Side-chain swaps in a nanobody against a mannose-6-phosphate isomerase-like protein

The target is a mannose-6-phosphate isomerase-like protein of the cupin superfamily.

Target sequence: MGERFQVKRIQVKPRAKLSVQLHRHRAEHWVVVQGVAEVLNGDKTMTLLENESTYIPIGAKHALSNPSDTELLEIIEVQTGSYLGEDDIVRFEDDYGRV

Starting nanobody, numbered sequentially along the chain: QVQLVESGGGPVEAGGSLRLSCAASGRTSSRIIMAWFRQAPGKEREFLSVLVGGSTPISIADSVKGRFTMSRDPAKITVYLQMNGLKPEDTAVYYCAALQLPDEEETELSFKFDDWGQGTQVTVSS

A model of the two together, with the target as the first chain:
Amino acid sequence: MGERFQVKRIQVKPRAKLSVQLHRHRAEHWVVVQGVAEVLNGDKTMTLLENESTYIPIGAKHALSNPSDTELLEIIEVQTGSYLGEDDIVRFEDDYGRV
Amino acid sequence: QVQLVESGGGPVEAGGSLRLSCAASGRTSSRIIMAWFRQAPGKEREFLSVLVGGSTPISIADSVKGRFTMSRDPAKITVYLQMNGLKPEDTAVYYCAALQLPDEEETELSFKFDDWGQGTQVTVSS
């Protein structure tokens, strides 16, 4: 099989968030399978409910957070592209440290 | 293990339509992810679309956006690929694939599609 895709399950604990990031060689599709997601996708912010999804193009900044105080967020991420290595990531740590 | 059987392929005129089916049997669960792929002669396998949980199916390949629509039978573990506006470039073997999500509590897990059908040939004449 040409490995131009990967499927990941990502679980985000109540009130937790993942850093703002982008990928140079892959796009991602996110599907919420449990809970509610707050999503940054490029310059748009959105809320995704269960069974809703968003497409994250190559090079787009994106972030994922769980706004619930109590419920787990679970997404399925489908990655596609020419390179799917875990080192294909640029992180923007300072955006998460602001009060 | 899941057994997958594709059907509905065959010859079709350019501009025509076909509906492919994929029936899953064996050890299945409600946490199954199903997808459509195709492979043209001499080309790498192309990921077309995927259905995750109860979501609207996701169209993956730009080359078929707006023309191919994945769906499922809510009463069975069967998925379909409705193919409209067919072109000679759509000639390929079309594969159904499946992945069952484990009930593990791991924060982040990566998966490959484990089960594949034998494929169904679609041939679009010009």

All structures and effects on binding described here are computed predictions, not measurements.

1. The candidate G54N+S55A+S110T is predicted to bind better than the starting nanobody. In CDR2, N54 gives up the glycine's backbone hydrogen bond to target N51, while A55 rests against N51 as the serine did. In CDR3, T110 keeps its contact with target Q6 and also reaches K8, plausibly through its extra methyl group. Binder E106 gains a backbone hydrogen bond to target R9. No swap can be credited alone, and all three enter the working design.

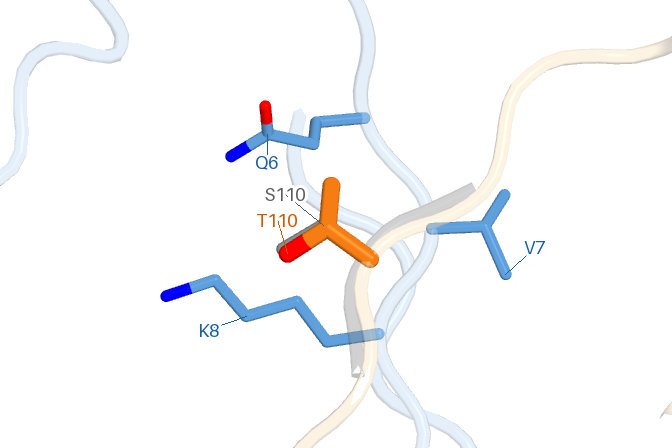
S110T beside target Q6, V7 and K8, with the old side chain gray, the new one orange and target residues blue. The close-ups each come from a single predicted structure, whose polar contacts are dashed; some don't hold up in repeat predictions, and the text doesn't count them.

2. E106Y+L109E, both in CDR3, leaves predicted binding about the same. E109 keeps the backbone pairing with target R9 and trades leucine's packing for a salt bridge, while the backbone hydrogen bond at binder position 106 moves from target R9 to Q11. Binder T107 loses its bond to Q11 and binder I33 its contact with target I76, which may offset the new charge pair. The working design stays as it is.

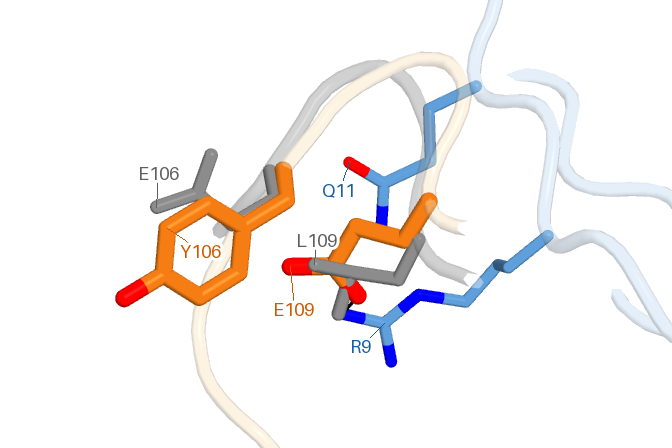
L109E and E106Y with target R9 and Q11.

3. With E105S+L109F+F113M in CDR3, the predicted loss is large. No reliable pose emerges, so only the old contacts can be read: binder E105 grazes the target, L109 lies against target R9, and F113 covers target F5 and V7. Removing the ring from that hydrophobic patch is one possible cause, and added bulk beside R9 is another. The swaps are dropped.

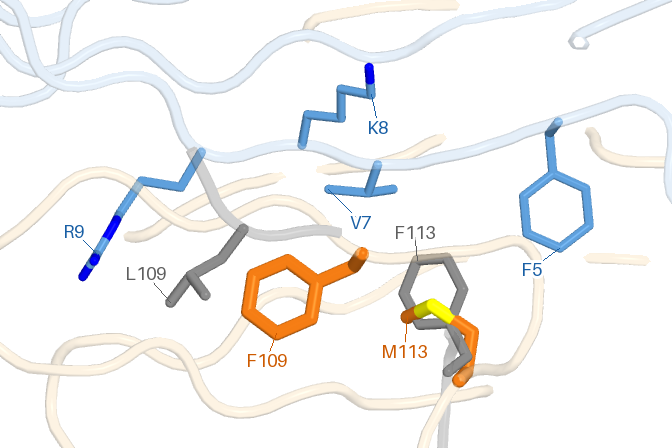
L109F and F113M, superimposed on the working design's pose, with target F5, V7, K8 and R9.

4. L101F+E108V+F113Q, again in CDR3, ranks lower, and the pose shifts. F101 extends from target I76 to V7, K8 and R9. V108 touches target Q6 and K8 and removes a like-charge approach to E86, but forfeits the salt bridge to K8. Polar Q113 lets go of target F5 and V7. The wider contact at 101 apparently does not repay these losses, and none of the swaps is kept.

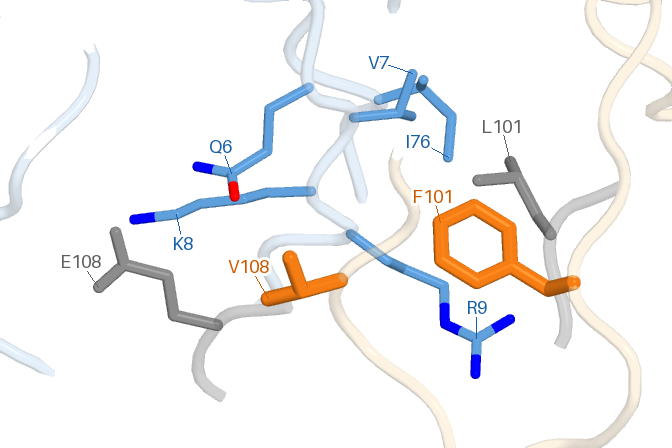
E108V and L101F with target Q6, V7, K8, R9 and I76, the earlier binder overlaid on the candidate's pose.

5. N54A+F111Y+F113L is predicted to bind worse. A54 loses a faint contact with target N51, Y111 pairs with and rests on target V7 just as phenylalanine did, and L113 holds target F5 but no longer reaches V7. Binder S59 gains a hydrogen bond to target H29, while I33, I60 and E106 each lose a contact. Thinner hydrophobic cover may explain the result, and the working design is unchanged.

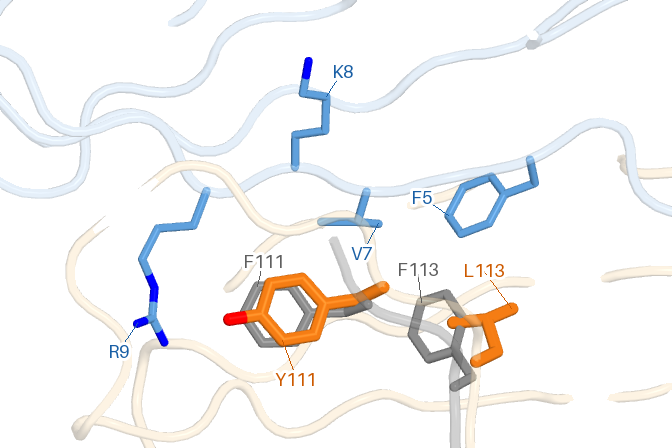
F111Y and F113L with target F5, V7, K8 and R9.

6. The pair I33L+V50A brings a large predicted loss, with no dependable pose. In the working design, I33 of CDR1 sits on target I76 and V50 of CDR2 only brushes target V78. Both replacements are still hydrophobic, so shape may be what matters, either at the interface or in supporting the binder's own loops. Neither is retained.

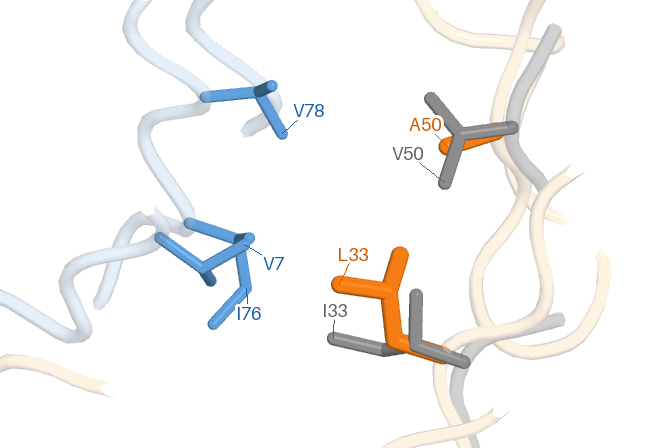
I33L and V50A with target V7, I76 and V78.

7. For L109V+F111L, the predicted gain is large. Both CDR3 residues keep their backbone pairing with the target strand, V109 with R9 and L111 with V7. V109 still leans on R9, and L111 now touches R9 as well as V7. The gain comes although binder I60, E106 and F113 lose contacts with target H29, R9 and V7, respectively. Smaller side chains may fit this strand more comfortably, though the two effects cannot be separated. This becomes the working design.

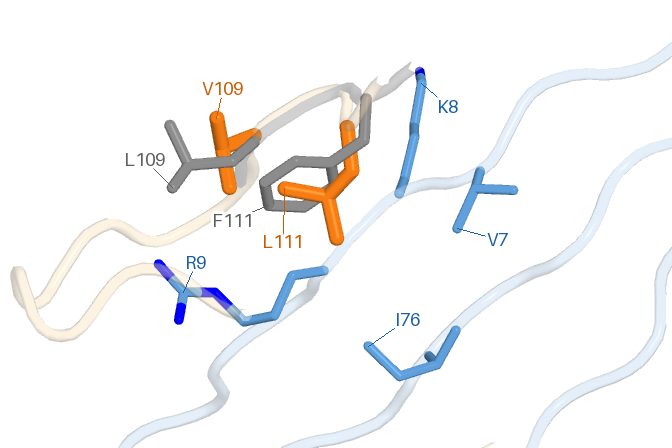
F111L and L109V with target V7, K8, R9 and I76.

8. V52L+E104Q ranks lower than the working design. In CDR2, valine sits across target V31 and I76, whereas the longer L52 leaves both for V33. In CDR3, Q104 loses the backbone hydrogen bond to target R9, along with a negative charge near that arginine. Either change could be costly, and binder I60 regaining target H29 does not rescue the candidate. It is set aside.

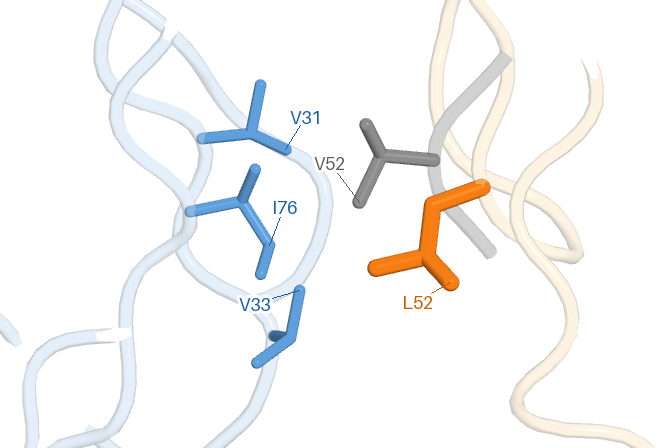
V52L with target V31, V33 and I76.

9. The candidate I33H+T110D+L111P is predicted to bind far worse and finds no convincing pose. Proline lacks an amide hydrogen, so P111 is likely to disrupt the backbone pairing with target V7. H33 also puts a polar ring where isoleucine meets target I76, and D110 adds a charge where threonine meets target Q6. Any of these could contribute, and all are discarded.

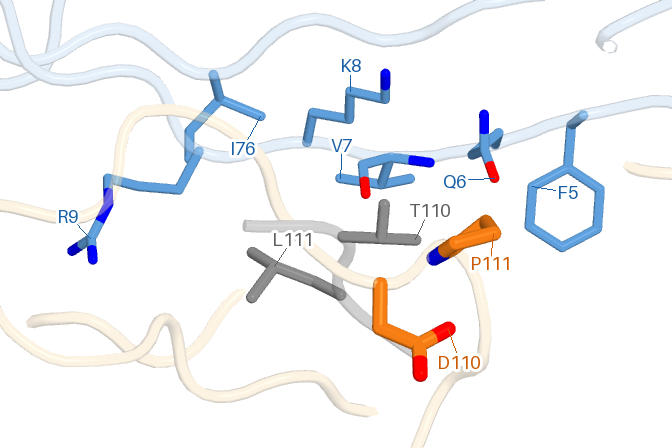
L111P and T110D, superimposed on the working design's pose, with target F5, Q6, V7, K8, R9 and I76.

10. A55Y+T56D+P102D gives a large predicted loss. In CDR2, Y55 still rests on target N51 and D56 remains at its fringe, but binder V52 loses target I76. In CDR3, D102 keeps the backbone hydrogen bond to target R9 and adds a salt bridge, and a few other contacts appear. The contacts explain the loss poorly; proline's stiffening of the loop may matter more than an extra charge pair. The working design stands.

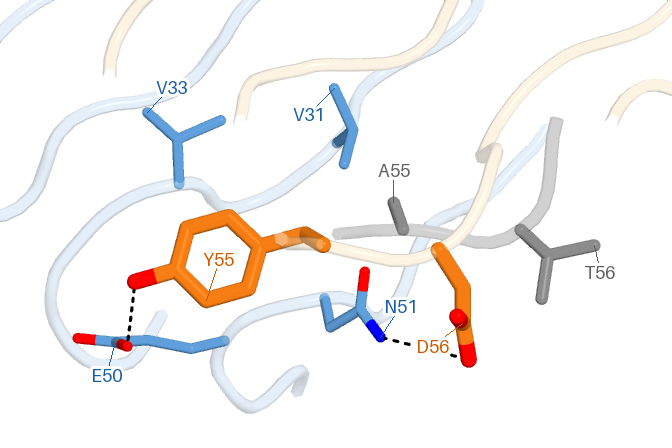
A55Y and T56D with target V31, V33, E50 and N51.

11. A predicted loss follows E105N+V109W in CDR3. W109 pairs with and lies against target R9 as valine does, and N105, like the glutamate, hardly meets the target. These nearly unchanged contacts do not account for the result, although this candidate and candidate 3 both combine an aromatic at 109 with removal of the acid at 105. Neither swap is carried forward.

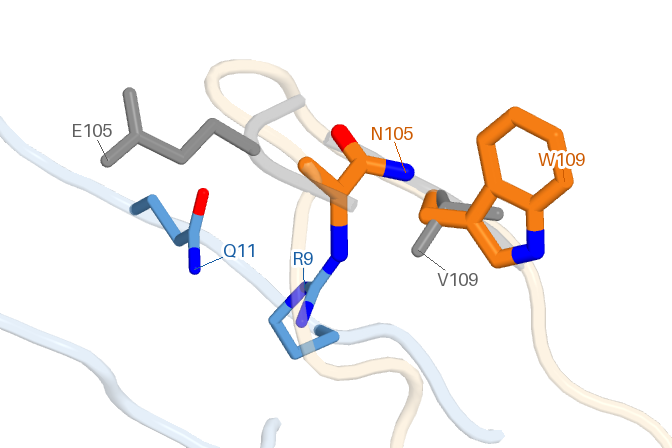
V109W and E105N with target R9 and Q11.

12. G53L+L99V+V109E ranks higher. L53 gives CDR2 a hydrophobic contact with target V33 that glycine could not make, while position 99 of CDR3 has no stable contact before or after. E109 keeps the backbone pairing and forms a salt bridge with target R9. Binder P102 now also leans on R9, and F113 regains target V7. Because E109 came with no net gain in candidate 2, the benefit may depend on L53 or the changed surroundings. All three swaps join the working design.

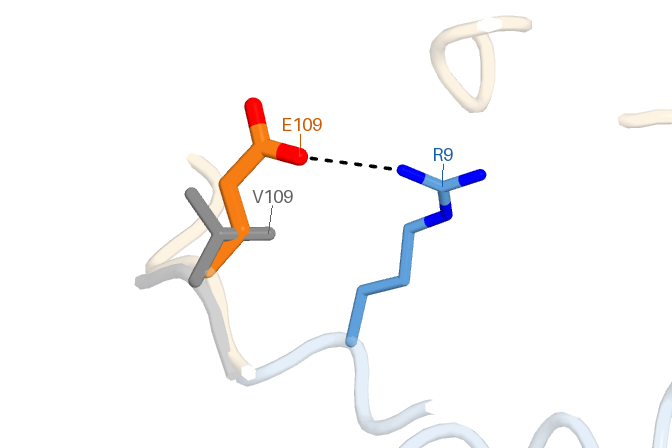
V109E with target R9.

13. Predicted binding is essentially unchanged by E106V+T110I in CDR3. Binder position 106 now bonds to target Q11 through its backbone, which valine does as well as glutamate. I110, branched like threonine, rests on target Q6 in the same way. Both positions appear to tolerate these more hydrophobic side chains, but the swaps are not adopted.

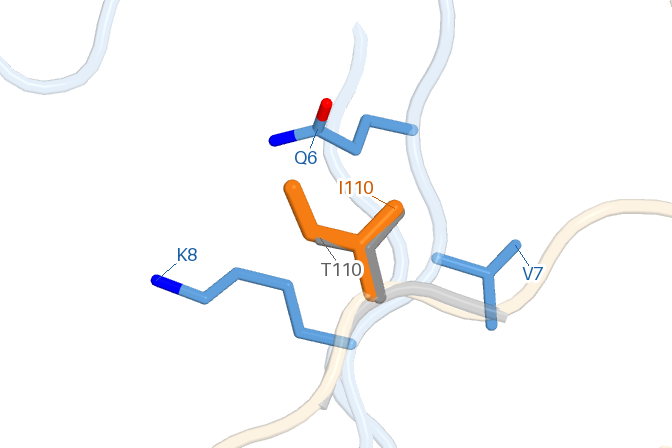
T110I with target Q6, V7 and K8.

14. N54R+D103S+E105A ranks far lower. Before and after, these positions only skim the target, 54 at N51, 103 at R9 and 105 at Q11, so direct contacts offer no explanation. The swaps remove two negative charges and add a positive one, which may suit the basic target residues K8 and R9 poorly. The working design is retained.

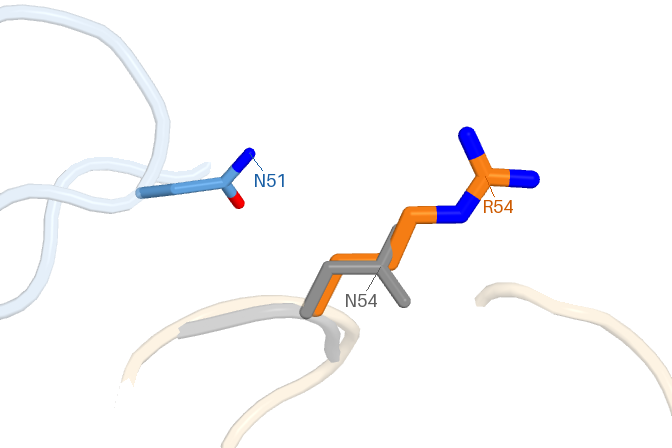
N54R with target N51.

15. With N54G+E105P+E106Y, the nanobody is predicted to bind worse. G54 and P105 stay at the margins of target N51 and Q11, and Y106 keeps the backbone hydrogen bond to Q11. Again the contacts say little. Tyrosine at 106 was tolerated in candidate 2, so lost charge or altered backbone flexibility at the other two positions is a more plausible cause. The candidate is dropped.

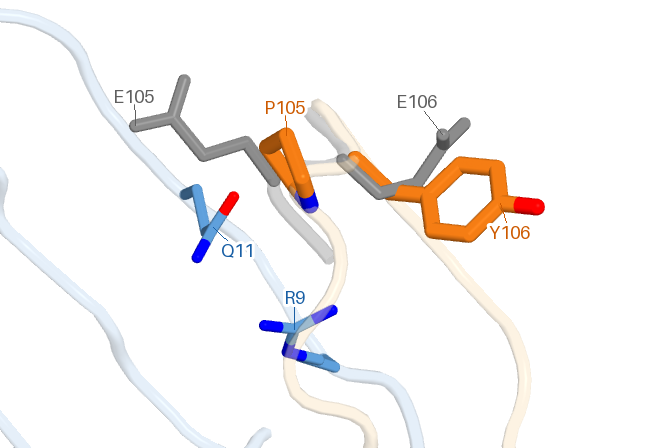
E106Y and E105P with target R9 and Q11.

16. R31Y+E104V+E106T produces a large predicted loss and no trustworthy pose. In the working design, R31 of CDR1 forms a salt bridge with target E74, despite lying near the like-charged R9, and binder E104 and E106 make backbone hydrogen bonds to target R9 and Q11. Losing that bridge together with two CDR3 acids may be responsible. None of the swaps is kept.

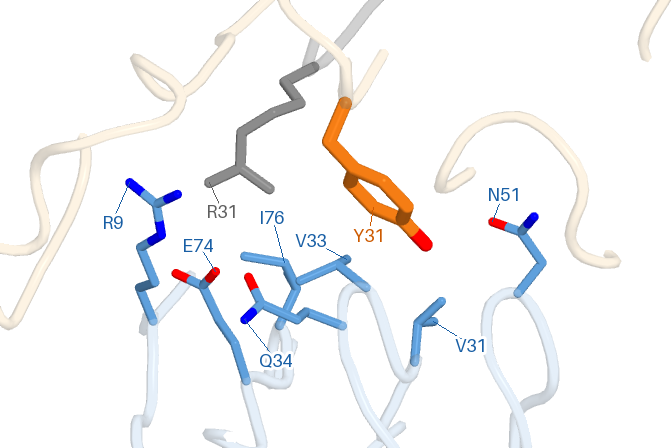
R31Y with target R9, V31, V33, Q34, N51, E74 and I76.

The best design overall is candidate 12, which differs from the start by G53L+G54N+S55A+L99V+L109E+S110T+F111L. It is predicted to bind far better than the starting nanobody, with a confidently modelled interface.

Its sequence: QVQLVESGGGPVEAGGSLRLSCAASGRTSSRIIMAWFRQAPGKEREFLSVLVLNATPISIADSVKGRFTMSRDPAKITVYLQMNGLKPEDTAVYYCAAVQLPDEEETEETLKFDDWGQGTQVTVSS

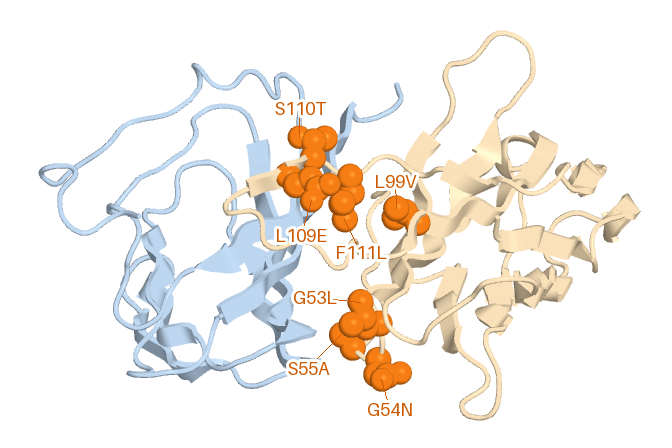
The whole final complex, with the target pale blue, the binder pale orange and side chains that differ from the start as orange spheres.

The predictions favor a binder whose CDR3 pairs backbone to backbone with the target's V7 to Q11 strand, through positions 111, 109 and 107. The preferred side chains there are modest in size: leucine at 111, valine or glutamate at 109, and threonine or isoleucine at the intervening 110. Acidic residues appear to suit this basic strand, with binder E108 meeting target K8, E109 meeting R9, and D103 to E105 nearby. Binder R31 supplies the opposite charge for target E74.

The rest of the modelled interface is mainly hydrophobic. Binder F37, F47 and F113 cover target F5, binder I33, V52 and L101 gather on target I76, and binder L53 reaches target V33. Since every candidate combines swaps, individual preferences remain inferences. With that reservation, the predictions argue against proline at 111, aromatics at 109, replacing I33, V52, P102 or F113, and stripping the acids from 103 to 105, even where their side chains seem hardly to meet the target.